Substitutions in a nanobody modelled against a KTSC domain-containing protein

The target was a KTSC domain-containing protein from Agrilactobacillus composti.

Target sequence: MIQLIELKLLSQSGNIVTYEFIVESEQRGQVQYNFESGQYRVEQQTITKYPTSYLVHLIAKLAEFSNLNQFPNSYTIAWY

Starting nanobody, numbered sequentially along the chain: QVQLQESGGGLVQAGGSLRLSCAASGRTHIIQRVGWFRQAPGKEREFVAAVNLRDGTTYYADSVKGRFTISRDNAKNTVFLQMNSLKPEDTAVYYCAGSLIDLGPDNEDDYIYWGKGTQVTVSS

The two are predicted to dock like this:
């Protein structure tokens, strides 16, 4: 069974990127990620309704974007 | 992005002590928590201890409370596991692991980065 998080870039300012996310095409939220410190803030705590692996994959993908210095306007995270 | 390397394993008599080190390299600033896990042959890997790198909160499995101490040297990007009063039951490969989130300190599925492990053998 494939799990999904869809991302849409909302803004980037300084060291903070903000994405809207949609978990399983059901629950929407926003995440701010500081790629200098690794700290994050999830607005509208909808992702906590899911197993912690969803948060793990969300944050890991944002860390990957920062490592590549490429923040796509949209992206779909998928895993088993 | 992050590499973890354990050291300090070896052979020790029951009642002895060892100190394990977990050195982090690469983009270490993104790691929010470091944990230690261990696996004996033929057994499931189990949680040992963890430390939140931001606020210093520590967590221990019941089987090691009072005998093991986890700590961090901020300047060296290194986490230590001091193991005292070692027992034959502590014999295992010990892994350090890193997580990008600060939830579920004992849930190995929340840890993304893993070292290759270091063998600890406690003889009676």
């Amino acid at each position: 069974m494939i799990q999904l998080i869809e991302l849409k870039l909302l803004s980037q300012s300084g060291n903070i990127v903000t994405y809207e996310f949609i978990v399983e095409s059901e629950q929407r939220g926003q995440v701010q990620y500081n790629f200098e410190s690794g700290q994050y803030r999830v607005e509208q705590q909808t992702i906590t309704k899911y197993p912690t692996s969803y948060l793990v994959h969300l944050i890991a993908k944002l860390a990957e974007f920062s490592n590549l210095n490429q923040f796509p306007n949209s992206y779909t995270i998928a895993w088993y | 992005q992050v590499q973890l390397q354990e050291s300090g394993g070896g052979l020790v008599q029951a009642g002895g002590s060892l100190r394990l080190s977990c050195a982090a390299s690469g983009r270490t600033h993104i790691i929010q928590r470091v944990g230690w896990f261990r696996q004996a042959p033929g057994k499931e890997r189990e949680f040992v201890a963890a430390v939140n790198l931001r606020d210093g909160t520590t967590y221990y499995a019941d089987s090691v409370k009072g005998r093991f101490t986890i700590s961090r040297d901020n300047a060296k990007n290194t986490v230590f596991l001091q193991m005292n009063s070692l027992k034959p039951e502590d014999t295992a490969v010990y892994y350090c692991a890193g997580s990008l989130i600060d939830l579920g300190p004992d849930n190995e599925d929340d840890y993304i980065y893993w070292g290759k492990g270091t063998q600890v053998t406690v003889s009676s």

All structures and binding changes described here came from computational prediction, not from experiment.

Trial 1. Changing arginine 27 to asparagine and isoleucine 112 to phenylalanine was predicted to be severely damaging. In the starting nanobody, Arg27 of CDR1 hydrogen-bonded to the target's Ser66 and Ala63 backbone and lay against its Asn67, while Ile112 of CDR3 rested on the target's Val56. The variant could not be placed reliably, so lost reach at 27 and added bulk at 112 were both plausible causes.

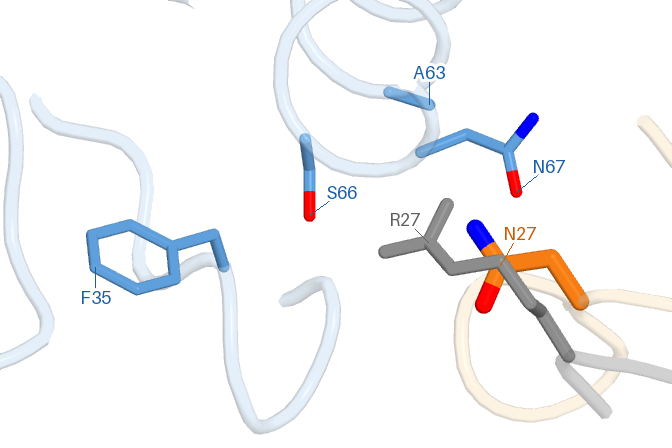
Arginine 27 to asparagine near the target's Ala63, Ser66 and Asn67, with the old side chain gray, the new one orange and target residues blue. The close-ups each come from a single predicted structure, whose polar contacts are dashed; only those that persist from model to model count as bonds in the text.

Trial 2. With leucine 100 to isoleucine and isoleucine 112 to leucine, both in CDR3, the nanobody ranked worse. Ile100 still packed against the target's helical Ile59 and Ala60, but Leu112 left Val56 and only grazed Ala60. The framework's Gln1 also lost the target's Asn67. Both substitutions preserved size and hydrophobicity, suggesting that shape mattered.

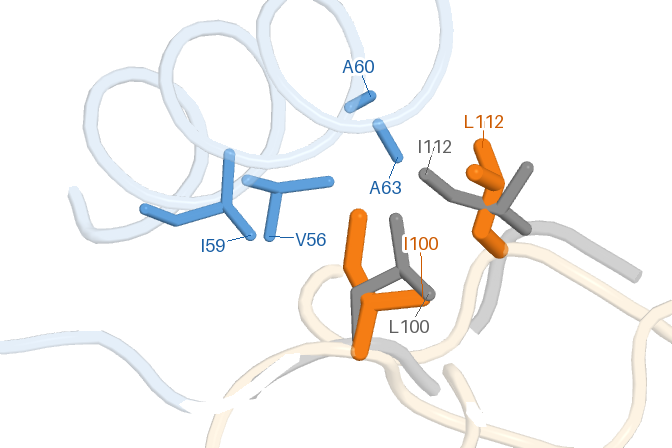
Leucine 100 to isoleucine and isoleucine 112 to leucine beside the target's Val56, Ile59 and Ala60.

Trial 3. Arginine 27 to asparagine, paired with histidine 29 to asparagine, was predicted to impair binding. The short Asn27 made no lasting contact, and Gln1 again lost the target's Asn67. Asn29 traded packing against the target's loop residues Glu36 and Ser37 for a hydrogen bond to the Glu36 backbone, apparently too little to cover the losses.

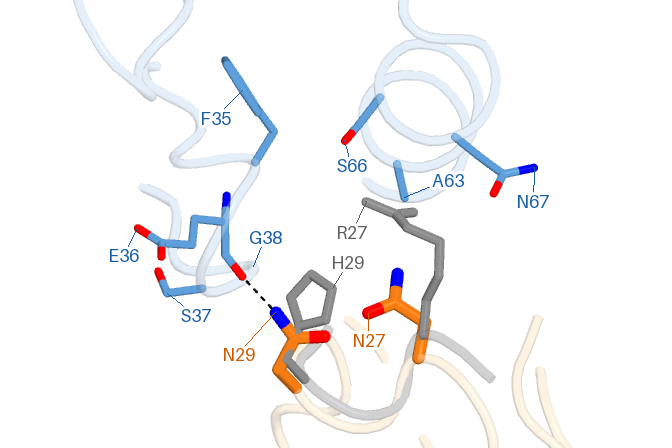
Histidine 29 to asparagine and arginine 27 to asparagine near the target's Glu36, Ser37, Ser66 and Asn67.

Trial 4. The CDR3 substitutions isoleucine 101 to tyrosine and asparagine 107 to aspartate ranked far worse, leaving no dependable model of the complex. Ile101 had nestled among the target's Tyr40, Leu55, Val56 and Ile59, whereas Asn107 only brushed its Thr52. A large phenolic ring crowding that hydrophobic patch seemed the likelier culprit.

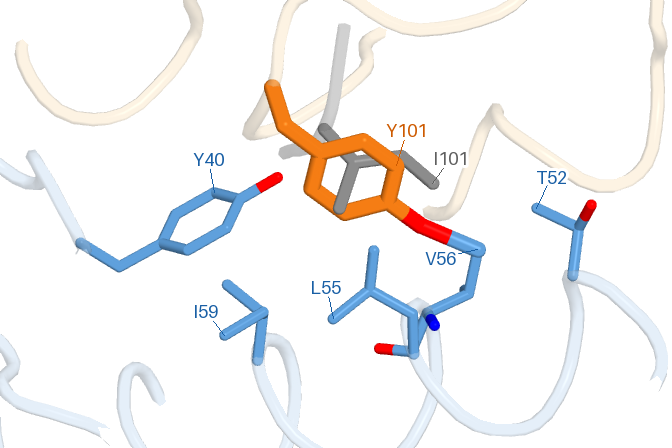
Isoleucine 101 to tyrosine among the target's Tyr40, Leu55, Val56 and Ile59.

Trial 5. Combining leucine 100 to valine with isoleucine 112 to phenylalanine was predicted to weaken binding greatly. The original pair covered the target's Val56, Ile59 and Ala60; the new pair gave no trustworthy pose. Both variants carrying Phe112 had now behaved this way, hinting that an aromatic ring fitted poorly there.

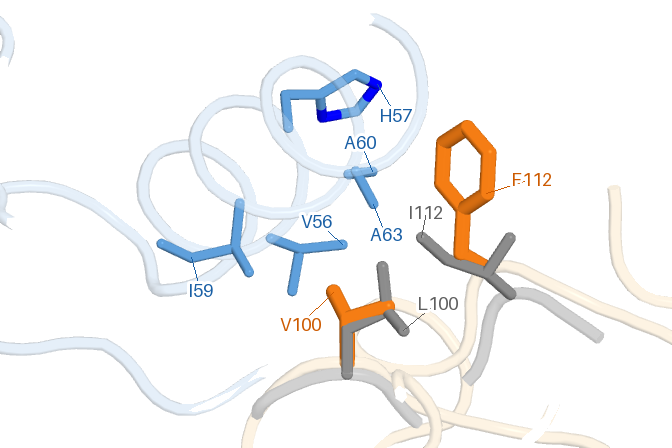
Leucine 100 to valine and isoleucine 112 to phenylalanine along the target's Val56, Ile59 and Ala60.

Trial 6. Asparagine 107 to lysine together with aspartate 110 to threonine was predicted to be highly advantageous. Asp110 had hydrogen-bonded to the target's Thr52 and touched its Val56; Thr110 packed against both, perhaps because a neutral, methyl-bearing side chain suited that surface better than a carboxylate. Lys107 made no persistent contact, while the nanobody's Asp102 gained a hydrogen bond to the target's Tyr40. The credit could not be divided, and both substitutions entered the parent sequence, the best design so far.

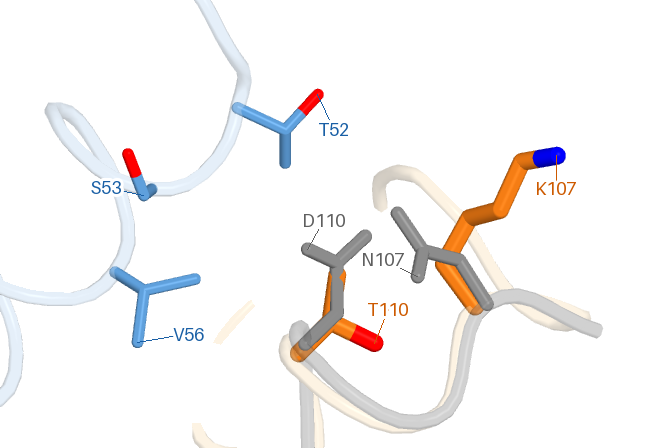
Aspartate 110 to threonine and asparagine 107 to lysine near the target's Thr52 and Val56.

Trial 7. A variant with arginine 27 to lysine and, in CDR2, arginine 54 to threonine was predicted to bind more weakly than the new parent sequence. Lys27 hydrogen-bonded to the target's Asn67 but lost Ser66 and Ala63, consistent with an amine bridging fewer partners than a guanidinium. Thr54 replaced a bond to the target's Ser37 backbone and packing on its Gln39 with a bond to Gln39, which the nanobody's Gln32 also gained. These new bonds evidently did not compensate.

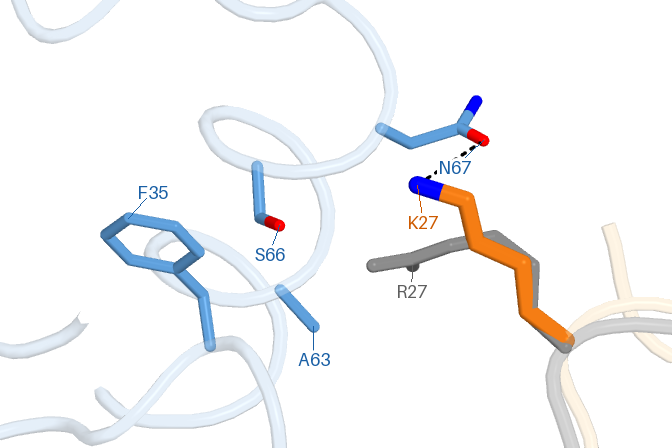
Arginine 27 to lysine near the target's Ala63, Ser66 and Asn67.

Trial 8. Introducing leucine 100 to threonine and aspartate 102 to glutamine was predicted to be very damaging. Leu100 had covered the target's Ile59 and Ala60, and Asp102 had bonded to its Tyr40 through both backbone and side chain. No reliable pose emerged, though a small polar residue would plausibly cover those nonpolar helix residues poorly.

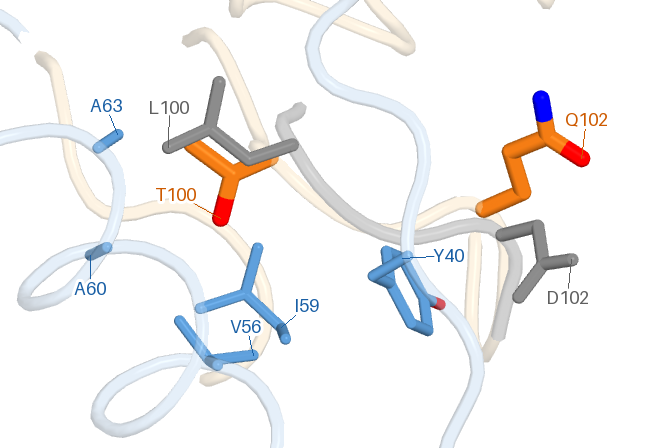
Leucine 100 to threonine and aspartate 102 to glutamine near the target's Tyr40, Ile59 and Ala60.

Trial 9. Aspartate 102 to valine with leucine 103 to glutamate was predicted to improve binding. Val102 kept only the backbone bond to the target's Tyr40, but Glu103 added its own bond to Tyr40 while packing on the target's Leu55, as leucine had. In effect the carboxylate moved one position along, to a side chain able to serve both contacts. The nanobody's Arg27 also exchanged its bond to the target's Ala63 for one to Asn67. Both substitutions were carried into the parent sequence.

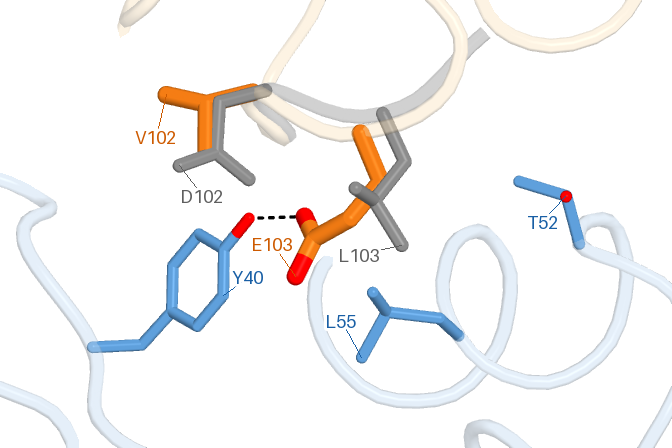
Leucine 103 to glutamate and aspartate 102 to valine beside the target's Tyr40 and Leu55.

Trial 10. With arginine 54 to tyrosine and isoleucine 101 to threonine, the design ranked far below the parent sequence and could not be positioned with confidence. Arg54 had leaned on the target's Gln39. Threonine retained isoleucine's branching but was smaller and polar, probably a poor match for the target's hydrophobic patch around Leu55 and Ile59.

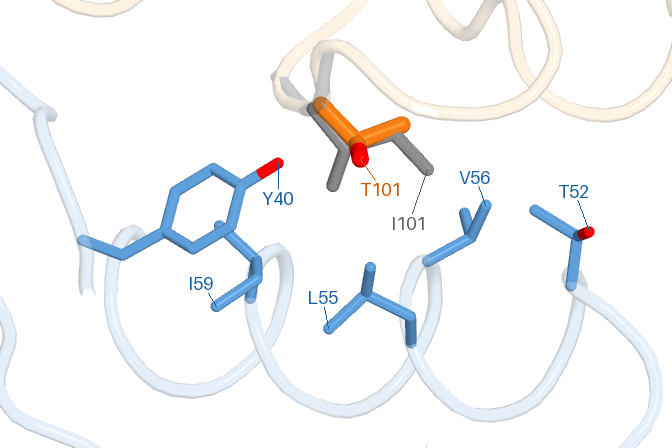
Isoleucine 101 to threonine, overlaid on the parent's pose, among the target's Tyr40, Leu55, Val56 and Ile59.

Trial 11. Leucine 53 to threonine in CDR2 and aspartate 109 to glutamate in CDR3 were predicted to be tolerated, ranking about level. Neither residue at 53 engaged the target, and both acids at 109 merely skimmed its Val56, so little was at stake. The nanobody's Arg27 regained its bond to the target's Ala63 backbone, but the parent sequence was kept.

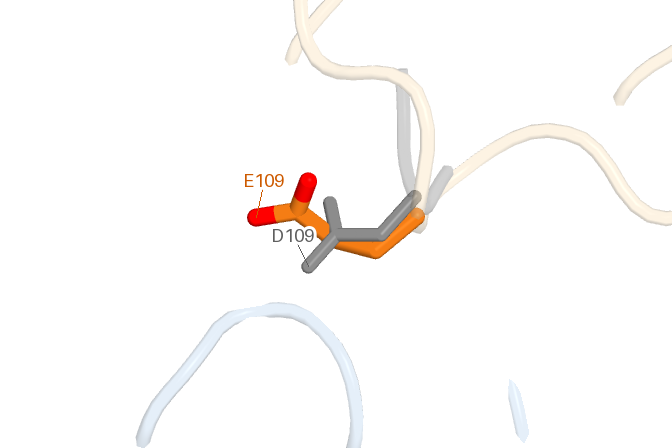
Aspartate 109 to glutamate, with no target residue near enough to draw.

Trial 12. The pairing of arginine 27 to lysine with isoleucine 101 to tyrosine was predicted to impair binding severely. Arg27 had held the target's Ser66 and Asn67, and Ile101 its hydrophobic patch. Lys27 had allowed a defined complex in trial 7, whereas Tyr101 again came without one, deepening suspicion of the tyrosine.

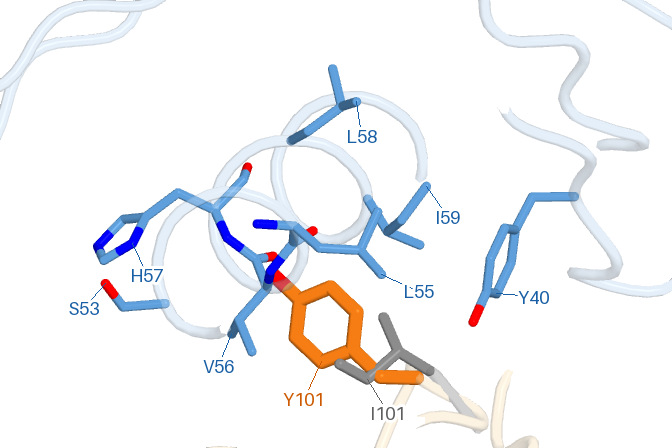
Isoleucine 101 to tyrosine, overlaid on the parent's pose, beside the target's Tyr40, Leu55, Val56 and Ile59.

Trial 13. Leucine 100 to lysine plus isoleucine 112 to tyrosine ranked much worse, with no credible binding geometry. A charge and a bulky ring had replaced the aliphatic groups covering the target's Val56, Ile59 and Ala60. Either could have disrupted that packing.

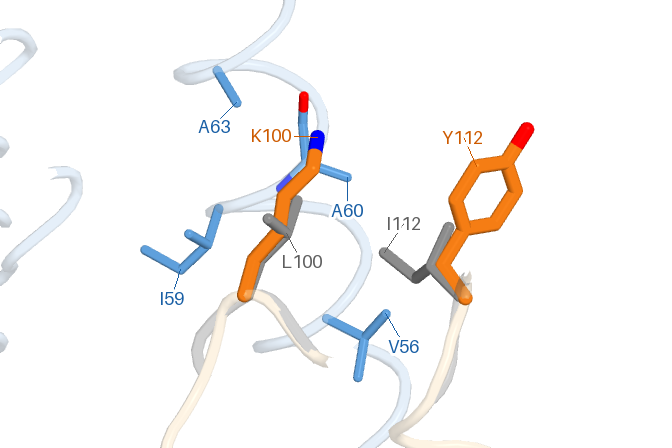
Leucine 100 to lysine and isoleucine 112 to tyrosine, overlaid on the parent's pose, near the target's Val56, Ile59 and Ala60.

Trial 14. The nanobody bearing arginine 54 to tyrosine and glutamate 103 to lysine was predicted to bind far more weakly. Tyr54 preserved packing on the target's Gln39, and Lys103 still lay against its Leu55, but the hydrogen bond from 103 to the target's Tyr40 disappeared. That loss and the charge reversal were the likeliest causes, although Tyr54 may have contributed.

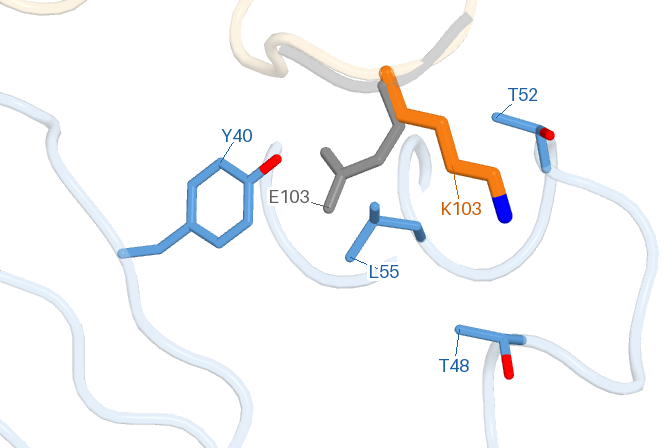
Glutamate 103 to lysine near the target's Tyr40 and Leu55.

Trial 15. Substituting arginine 27 to glycine and isoleucine 101 to glutamate was predicted to be heavily damaging. Glycine removed the side chain that bonded to the target's Ser66 and Asn67, and glutamate brought a charge to its hydrophobic patch. With no convincing pose, the two effects remained inseparable.

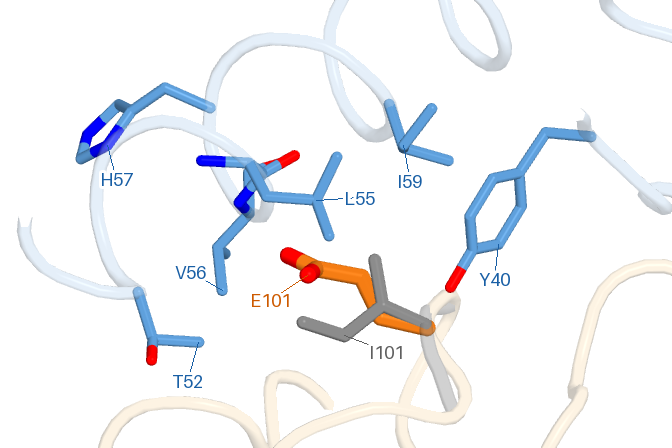
Isoleucine 101 to glutamate, overlaid on the parent's pose, among the target's Tyr40, Leu55, Val56 and Ile59.

Trial 16. Arginine 54 to tyrosine alongside leucine 100 to valine ranked worse. Tyr54 still met the target's Gln39, Val100 still met its Ile59 and Ala60, and the nanobody's Ile30 gained contact with the target's Ala63. The contacts did not explain the decline.

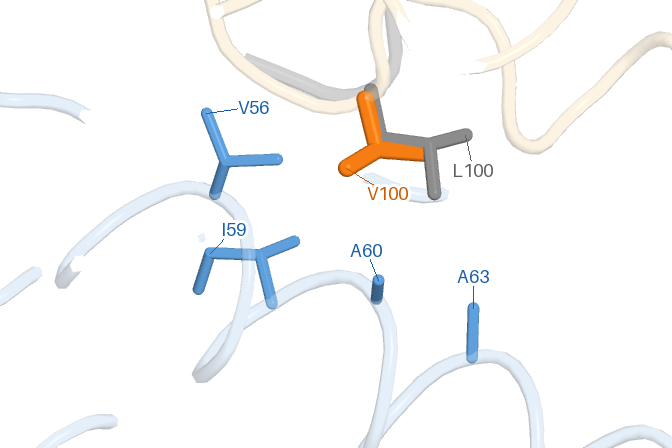
Leucine 100 to valine beside the target's Ile59 and Ala60.

Trial 17. In CDR1, threonine 28 to proline and glutamine 32 to arginine were predicted to impair binding. Position 28 stayed clear of the target. Arg32 kept the bond to the target's Gly38 backbone and packing on Gln39, but lost the Ser37 backbone bond and packing on Gly38. Elsewhere, the nanobody's Arg27 swapped its Asn67 bond for the target's Phe35 and Ala63 backbones, and Ile112 gained the target's Ala60. Arg54 lost the target's Gln39 and Thr110 its Thr52, suggesting that the whole interface had shifted.

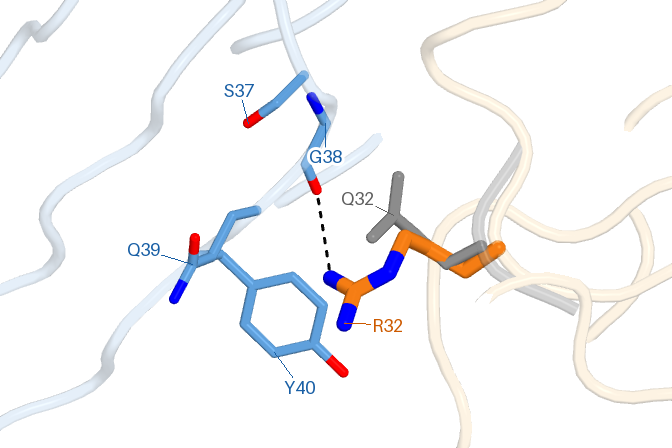
Glutamine 32 to arginine near the target's Ser37, Gly38 and Gln39.

The best design was that of trial 9, carrying Val102, Glu103, Lys107 and Thr110. It ranked far better than the starting nanobody, and its interface was predicted with confidence.

Final sequence: QVQLQESGGGLVQAGGSLRLSCAASGRTHIIQRVGWFRQAPGKEREFVAAVNLRDGTTYYADSVKGRFTISRDNAKNTVFLQMNSLKPEDTAVYYCAGSLIVEGPDKEDTYIYWGKGTQVTVSS

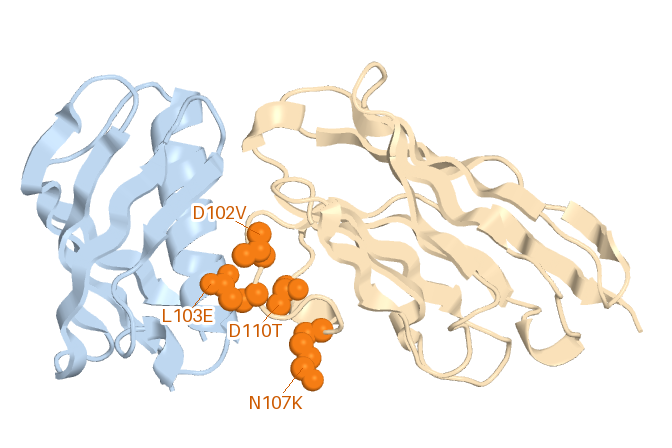
The final complex, with the target pale blue, the nanobody pale orange and the substituted side chains as orange spheres.

Although substitutions were only tested in pairs, the predictions favored aliphatic CDR3 side chains against the target's helix: Ile101 among Tyr40, Leu55, Val56 and Ile59, Leu100 on Ile59 and Ala60, and Ile112 on Val56. Next to these, they favored a neutral Thr110 on the target's Thr52 and Val56, and hydrogen bonds to its Tyr40 from Glu103 and the backbone of 102. At the edges, the preferred nanobody residues were a long Arg27 reaching the target's Ser66 and Asn67, His29 against its Glu36, Gln32 bonding to its Ser37 and Gly38 backbones, and Arg54 on its Gln39. The predictions argued against aromatic rings at 101 or 112, polar or charged residues at 100 or 101, lysine at 103, and shorter side chains at 27.